Biochemist: Which surface of the target does this minibinder cover? The target is an NADPH-dependent FMN reductase-like domain-containing protein from Bacteroidota, and the binder has 65 residues.

Target: MSYMNRRIKILAVSGGLRPTSTNALLVKEIQKWAPANVAISIYEGLATLPAFDDSTTISESVTEWRRQLSDADGVLICSPEYAFGVPGALKNAIEWTVKSSELVNKPLALITAASSGDKAHAAWLQIFSALSADIPAGGALLIPFIRTKFNEKGEVSDAATKEAILNTLQALIQTIDKKASEEMEQT

Starting binder: MSEEEREERELLAILSRRLEEALRNPYFARYAEGYDVDAMDSAGIQQLFLDYYRFVMAGGLPQLN

Folding the sequences together gives this model.
């Protein structure tokens, strides 16, 4: 019997909206690679979120987004770089969490998978720091030249890239486990 | 108690816990010194989170003592 008798819940979010986006394919690959004690759910509602504003009316889509974040033990963000920056739809989704604080102390892993990606990667690290998200050491990975890492079937074929992604996922899992162990010691 | 009062009490409990977590960040804690955090309602805590986010995204960094 493992010391974990429940499945770890990770919510994965792709910043690429189309099903054929490399970041969308990447989250599906990572979902397949997840260890048996980890359940990765892929957030499907990114395109349904209204533009962020300070209104007092909160849509059902925003309420559901916040609920899925609150229910997750950790979050995995897979982001492209669009126009030298973060994807607008993903940034919009993240801004809906600022006032409601779902990412404060939330275990989070970031994979920036793009042609270059260095500017989007740096911007995300600043954004998640401003939200006090818990990105562990080894929990942030930049993958340049992402299209070269896939075969014609849409699978990750580069062994070094797969290893780096698995190490990033493991860092997230370890942080979730550490947080769960600390909560048990305090009860 | 009204339903509105119950909803505020529940939200305030959630946000107060998250505020305590955020105060462990010394930059956030320094920024929050300008607020009476113990007297805030849920709307106040939400505004503090938004104000800090906007400050950092505009290039701000609270000075630590």
């Amino acid at each position: 019997m493992s010391y974990m008798n429940r499945r770890i819940k990770i919510l994965a979010v792709s910043g690429g909206l189309r099903p054929t986006s490399t970041n969308a394919l990447l989250v599906k690959e990572i979902q397949k690679w997840a260890p048996a004690n980890v359940a990765i759910s892929i957030y499907e509602g990114l395109a349904t979120l209204p533009a962020f504003d300070d209104s007092t009316t909160i849509s059902e889509s925003v309420t559901e987004w916040r609920r899925q974040l609150s229910d997750a033990d950790g979050v995995l963000i897979c982001s492209p770089e669009y126009a030298f920056g973060v994807p607008g739809a993903l940034k919009n989704a993240i801004e809906w969490t600022v006032k409601s604080s779902e990412l404060v102390n939330k275990p989070l892993a970031l994979i920036t998978a793009a042609s270059s990606g260095d500017k989007a990667h740096a911007a995300w690290l600043q954004i998640f720091s401003a939200l006090s998200a818990d990105i562990p050491a080894g929990g942030a990975l930049l993958i340049p030249f992402i299209r070269t890492k896939f075969n014609e079937k849409g699978e990750v074929s580069d062994a070094a890239t797969k290893e780096a992604i698995l190490n990033t996922l493991q860092a997230l899992i370890q942080t979730i486990d550490k947080k769960a162990s600390e909560e048990m010691e305090q009860t | 108690m009204s339903e509105e009062e119950r909803e505020e009490r529940e939200l305030l409990a959630i946000l107060s816990r998250r505020l305590e977590e955020a105060l462990r960040n010394p930059y956030f804690a320094r920024y929050a010194e300008g607020y009476d955090v113990d007297a805030m309602d849920s709307a106040g805590i939400q505004q503090l989170f938004l104000d800090y986010y906007r400050f950092v995204m505009a290039g701000g960094l609270p000075q630590l003592n």

Structural biologist: It covers two helical stretches, around target Val98 and Ala130, and the polar loop from Lys99 to Asn105. The binder's first helix meets that loop, while its third also reaches the more hydrophobic helical surface. Every structure and effect discussed here is predicted, and none comes from measurement. Each trial makes replacements in the best binder so far, the reference.

Biochemist: What do Arg18Tyr, Glu21Leu and Phe49Leu do together?

Structural biologist: They are predicted to impair binding. Arg18 hydrogen-bonds to target Ser70, Ser101 and the Ser100 backbone, whereas tyrosine only rests against Ser101 and Val104. Phe49 lies against target Ser101 and Val104, but the smaller leucine hardly reaches the surface. Leu21 keeps the glutamate's contact with target Asn105. The losses at 18 and 49 are plausible causes, though neither is isolated.

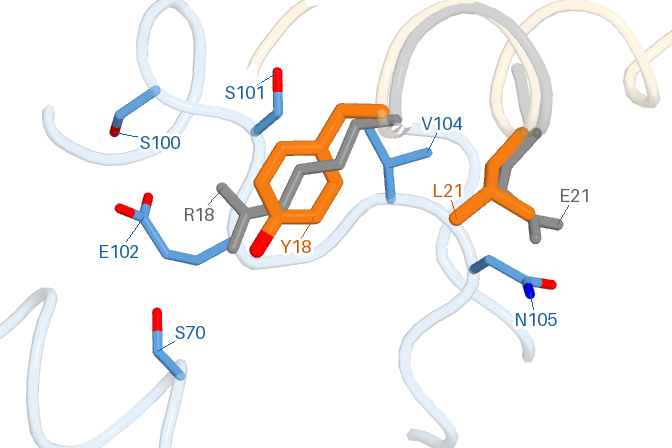
Arg18Tyr and Glu21Leu, with old side chains gray, new ones orange and target residues, including Ser70, Ser101 and Asn105, blue. Throughout, dashed lines are the polar contacts of just the one model drawn; the description keeps to bonds found in a majority of the models.

Biochemist: What about Gln46Val, in the third helix?

Structural biologist: It is computed to be strongly unfavorable. Gln46 lies against target Lys99, and with valine the binder cannot be placed reliably. A short, branched side chain may be unable to reach along the lysine.

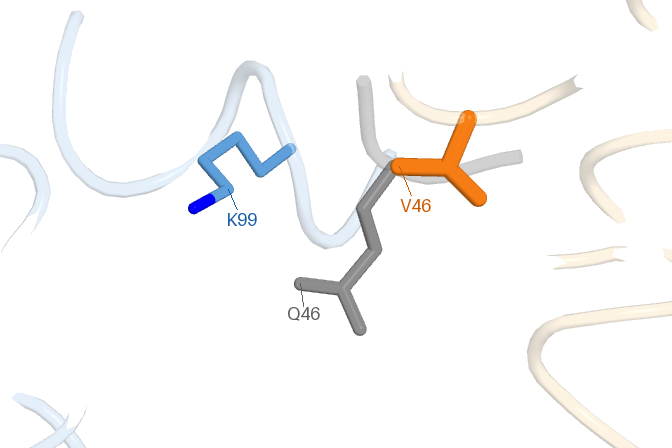
Gln46Val near target Lys99, with the variant laid onto the reference's pose.

Biochemist: And Gln46Asp?

Structural biologist: That variant is predicted to bind much more weakly. Despite its opposite charge, aspartate only grazes target Lys99, again suggesting that reach matters. The binder shifts and finds some new contacts, but Leu15 leaves target Ser100, and Arg18 loses its hydrogen bonds to target Ser70 and the Ser100 backbone.

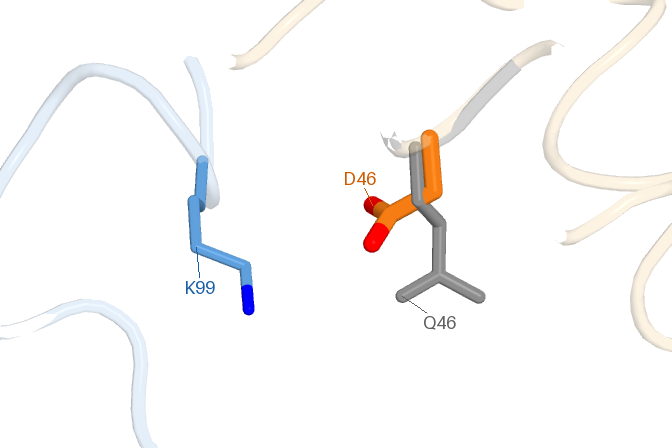
Gln46Asp near target Lys99, with the old binder laid onto the new pose.

Biochemist: How does Glu21Leu fare alone?

Structural biologist: It is predicted to improve binding and becomes the reference. Both side chains touch target Asn105 from the first helix, and binder Tyr53 loses contact with target Ala130, so the contacts offer no clear explanation. Perhaps leucine is easier to bury than a charged carboxylate. The first trial's setback therefore probably comes from Arg18Tyr, Phe49Leu or both.

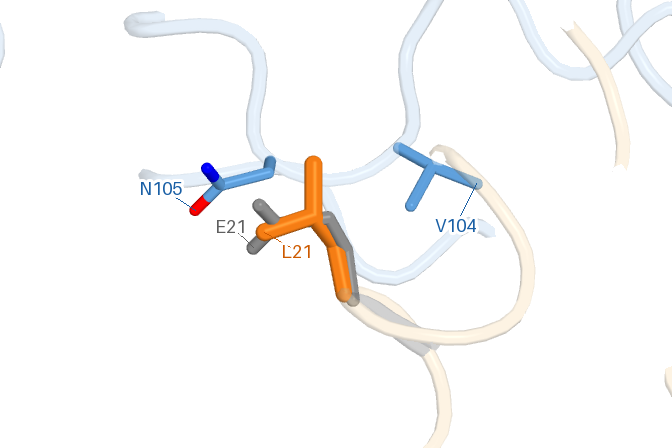
Glu21Leu beside target Val104 and Asn105.

Biochemist: What happens with Tyr53Ser?

Structural biologist: It is predicted to be very harmful. From the third helix, Tyr53 hydrogen-bonds to target Glu95 and nestles against Val98 and Leu131. Serine keeps a hydroxyl but lacks the ring that extends it and covers those hydrophobic residues, which may be why no dependable binding arrangement emerges.

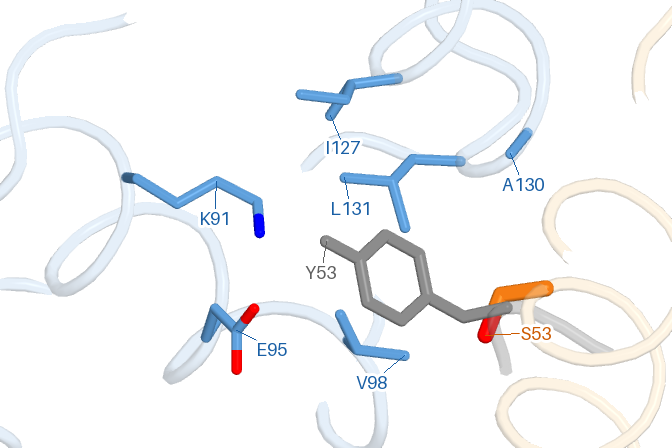
Tyr53Ser among target residues including Glu95, Val98 and Leu131.

Biochemist: And Phe49Val with Tyr53Asp?

Structural biologist: The pair is computed to be highly unfavorable. Both aromatic rings leave the interface, and the binder's position becomes uncertain. Aspartate would also bring negative charge toward target Glu95, although the effects of the replacements cannot be separated.

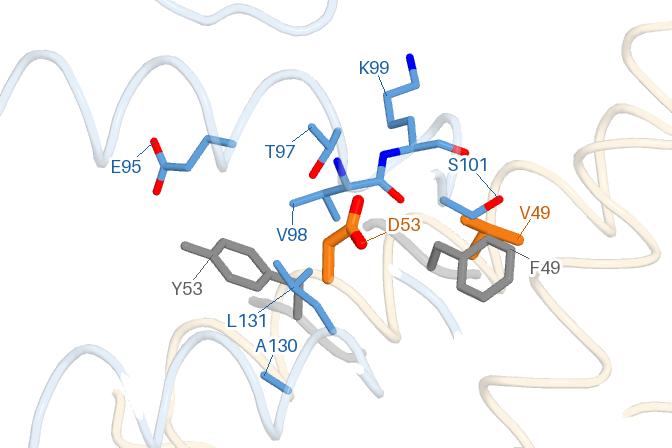
Tyr53Asp and Phe49Val laid onto the reference's pose, near target Glu95, Val98 and Ser101.

Biochemist: What does Tyr53Arg do?

Structural biologist: It is predicted to impair binding severely. Arginine could in principle pair with target Glu95, yet no convincing placement results. Its flexible, charged side chain is probably a poor substitute for a ring against target Val98 and Leu131.

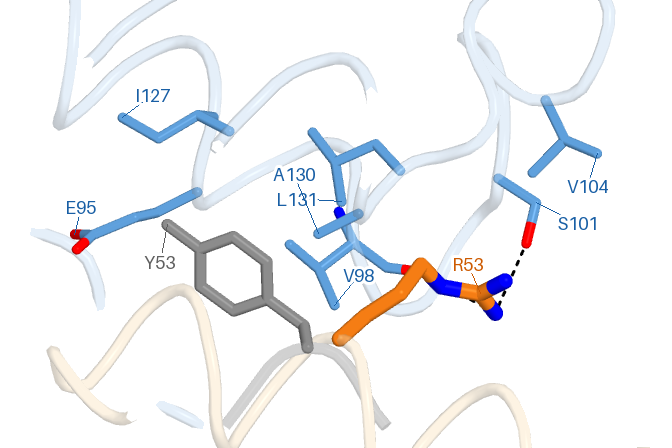
Tyr53Arg with target residues including Glu95, Val98 and Leu131.

Biochemist: How about Tyr53Leu, Arg54Met and Met57Trp?

Structural biologist: This design is predicted to bind far more weakly. Leu53 still touches target Val98 and Leu131 but cannot hydrogen-bond to Glu95. Met54 gives up the salt bridge to target Asp54 and only brushes target Phe52. Trp57 keeps the contact with target Ile127 and adds Lys91. The added packing seems not to repay the lost polar interactions, though no single replacement can be blamed.

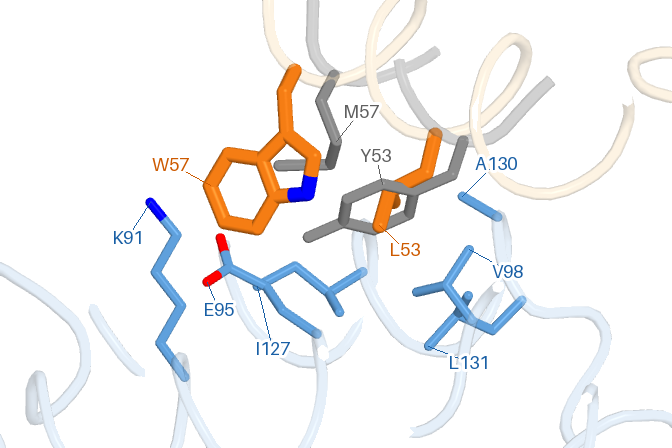
Tyr53Leu and Met57Trp near target Lys91, Glu95, Val98 and Ile127.

Biochemist: What is the effect of Arg24Phe, in the first helix?

Structural biologist: It is predicted to be harmless, with no real gain, so the reference stays. Neither side chain makes a lasting contact with the target, which fits the neutral result despite small contact gains elsewhere.

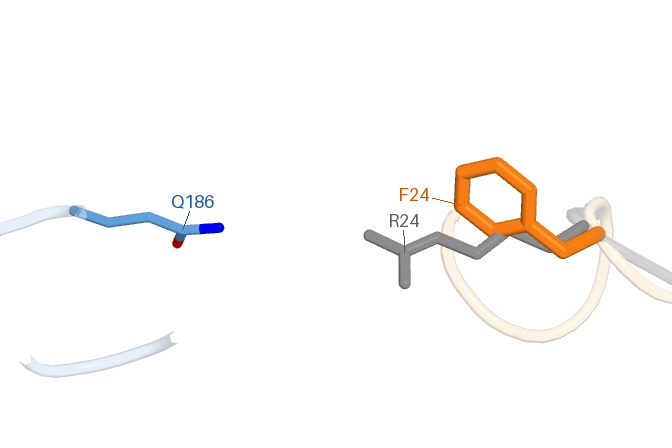
Arg24Phe shown with target Gln186.

Biochemist: And Leu48Phe with Pro62Ser?

Structural biologist: Together they are computed to be favorable, and both carry forward. Position 48 is in the third helix and 62 in the following loop, and neither engages the target steadily before or after. Binder Arg18 trades its hydrogen bond to target Ser70 for bonds to Ser101, including its backbone. The benefit may be indirect, but the contacts do not establish its source.

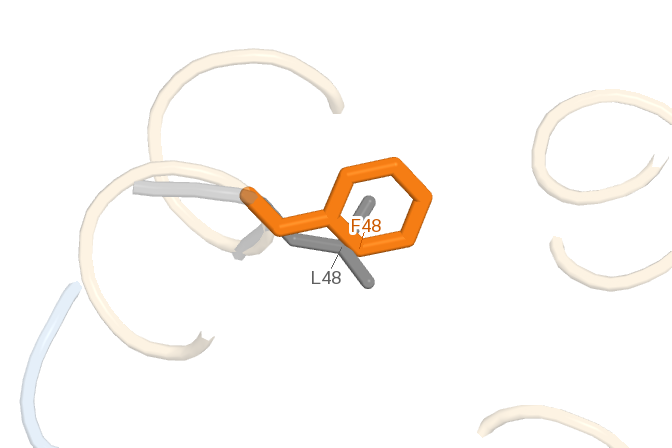
Leu48Phe, with no target residue close enough to be drawn.

Biochemist: What follows from Arg18Leu, Gln47Glu and Val56Lys?

Structural biologist: The combination is predicted to be very harmful. The binder has no reliable placement, so the reasons are inferred from the reference. Leucine cannot reproduce Arg18's hydrogen bonds to target Ser100 and Ser101, and lysine puts a charge where Val56 meets target Ala130. Gln47 only skims target Lys99, so it has less contact to lose.

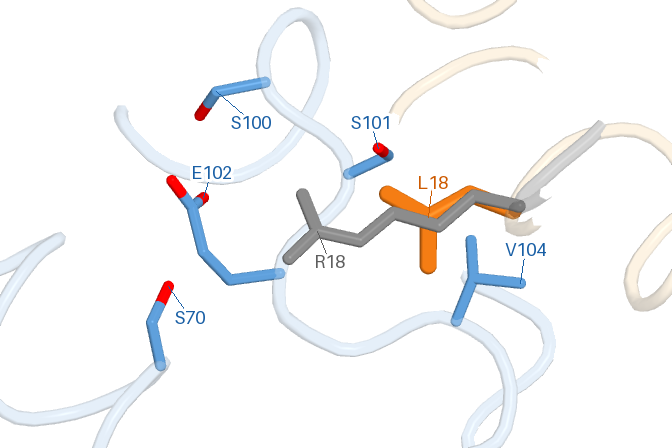
Arg18Leu laid onto the reference's pose, near target Ser100, Ser101 and Glu102.

Biochemist: What about Glu20Gln, Tyr27Asp and Met40Phe?

Structural biologist: This variant is predicted to bind more tightly and becomes the reference. The positions lie in the first helix, the second helix and a loop, all without persistent target contact in either form. Binder Asn25 gains hydrogen bonds to target Ser132 and the Ser129 backbone, while Arg18 loses its bond to the backbone of target Ser101. The new bonds may account for the gain, but which replacement promotes them is unknown.

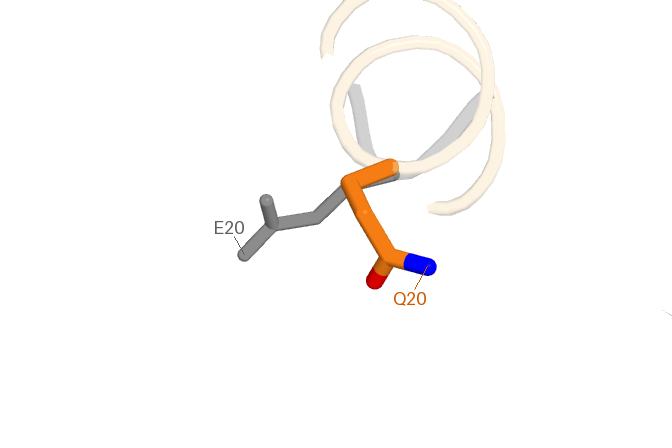
Glu20Gln, with no target residue near enough to be drawn.

Biochemist: How do Asn25Glu and Val56Ile fare?

Structural biologist: They are computed to be unfavorable. In the loop after the first helix, Glu25 loses the asparagine's hydrogen bonds and scarcely meets target Ser132. Ile56 sits against target Ala130 as valine does, making position 25 the likelier cause.

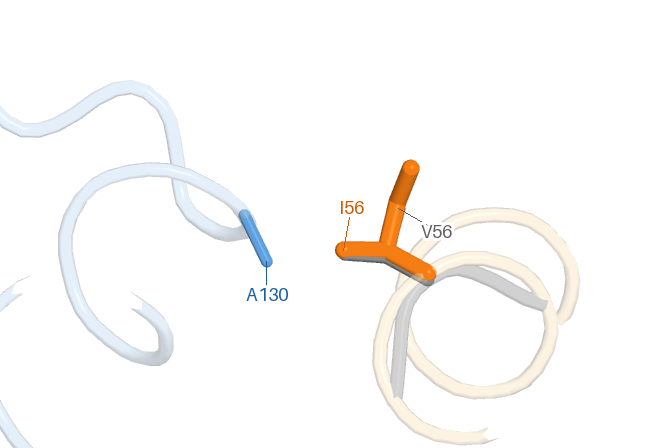
Val56Ile beside target Ala130.

Biochemist: And Arg18Thr with Tyr52Leu?

Structural biologist: These are predicted to impair binding greatly. Threonine is probably too short for Arg18's hydrogen bonds to the target loop, and leucine removes the ring that covers target Ala130. The complex is too uncertain to show which matters more.

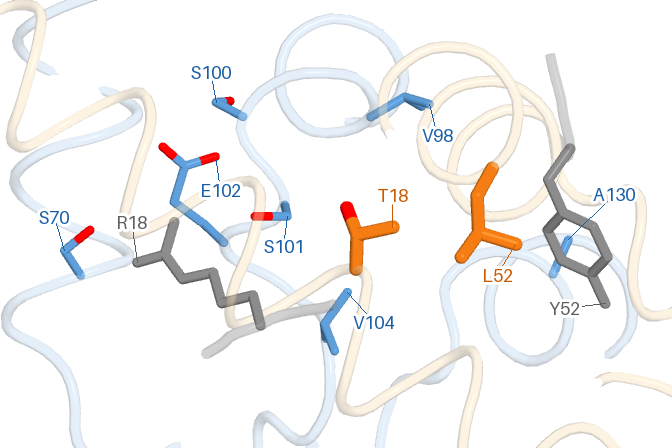
Arg18Thr and Tyr52Leu laid onto the reference's pose, near target Ser100, Ser101 and Ala130.

Biochemist: What do Leu21Ile, Gln46Trp and Val56Met do?

Structural biologist: With them, the binder is predicted to bind much more weakly. They keep their respective target partners, Asn105, Lys99 and Ala130, and Ile21 adds target Val104. Elsewhere, however, Leu15 loses target Ser100, Arg18 loses target Glu102, and Asn25 loses its hydrogen bond to target Ser132. The altered shapes and extra bulk may keep the binder from settling closely.

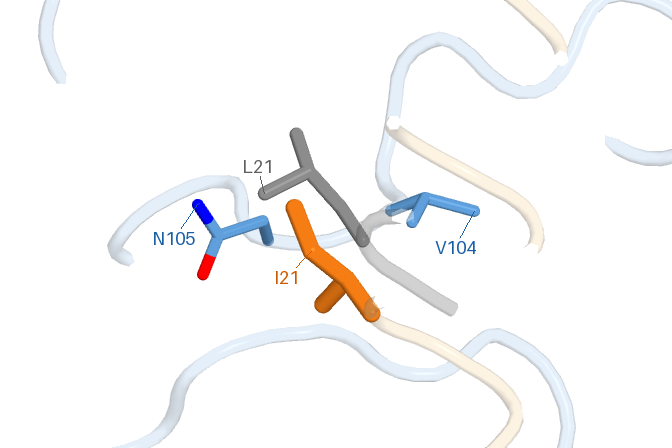
Leu21Ile beside target Val104 and Asn105.

Biochemist: Which design is best overall?

Structural biologist: It carries Glu20Gln, Glu21Leu, Tyr27Asp, Met40Phe, Leu48Phe and Pro62Ser. It is predicted to bind far more tightly than the starting binder, with a confidently modelled interface.

Final binder: MSEEEREERELLAILSRRLQLALRNPDFARYAEGYDVDAFDSAGIQQFFLDYYRFVMAGGLSQLN

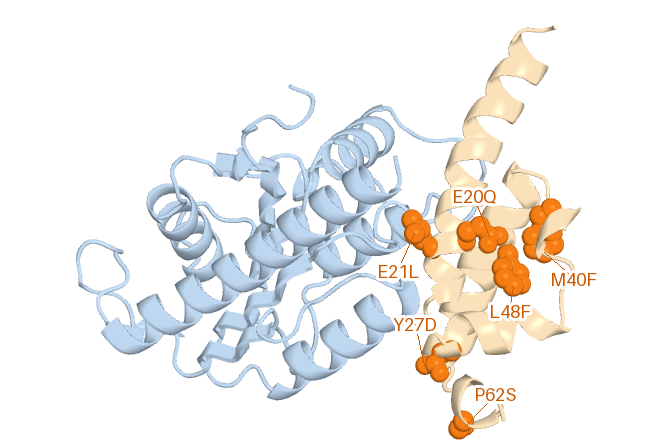
The final complex, with the target pale blue, the binder pale orange and side chains that differ from the start as orange spheres.

Biochemist: So what does this target want from a binder?

Structural biologist: The predictions favor hydrophobic packing bordered by well-placed polar groups. On the binder's third helix, that means tyrosine at 53, offering a ring to target Val98 and Leu131 and a hydroxyl to Glu95, and glutamine at 46 alongside target Lys99. Binder Phe49, Leu50, Tyr52, Val56 and Met57 supply the surrounding packing, and Arg54 pairs with target Asp54, although none of these is tested alone.

In and just after the first helix, they favor arginine at 18 for hydrogen bonds to target Ser100 and Ser101, leucine over glutamate at 21 against target Asn105, and asparagine at 25 for target Ser129 and Ser132. They argue against short side chains at 46, against serine or arginine at 53 and, from combined replacements only, against giving up Arg18 or Asn25. Apart from Glu21Leu, the predicted gains come from positions without steady target contact, while the interface residues stay intact.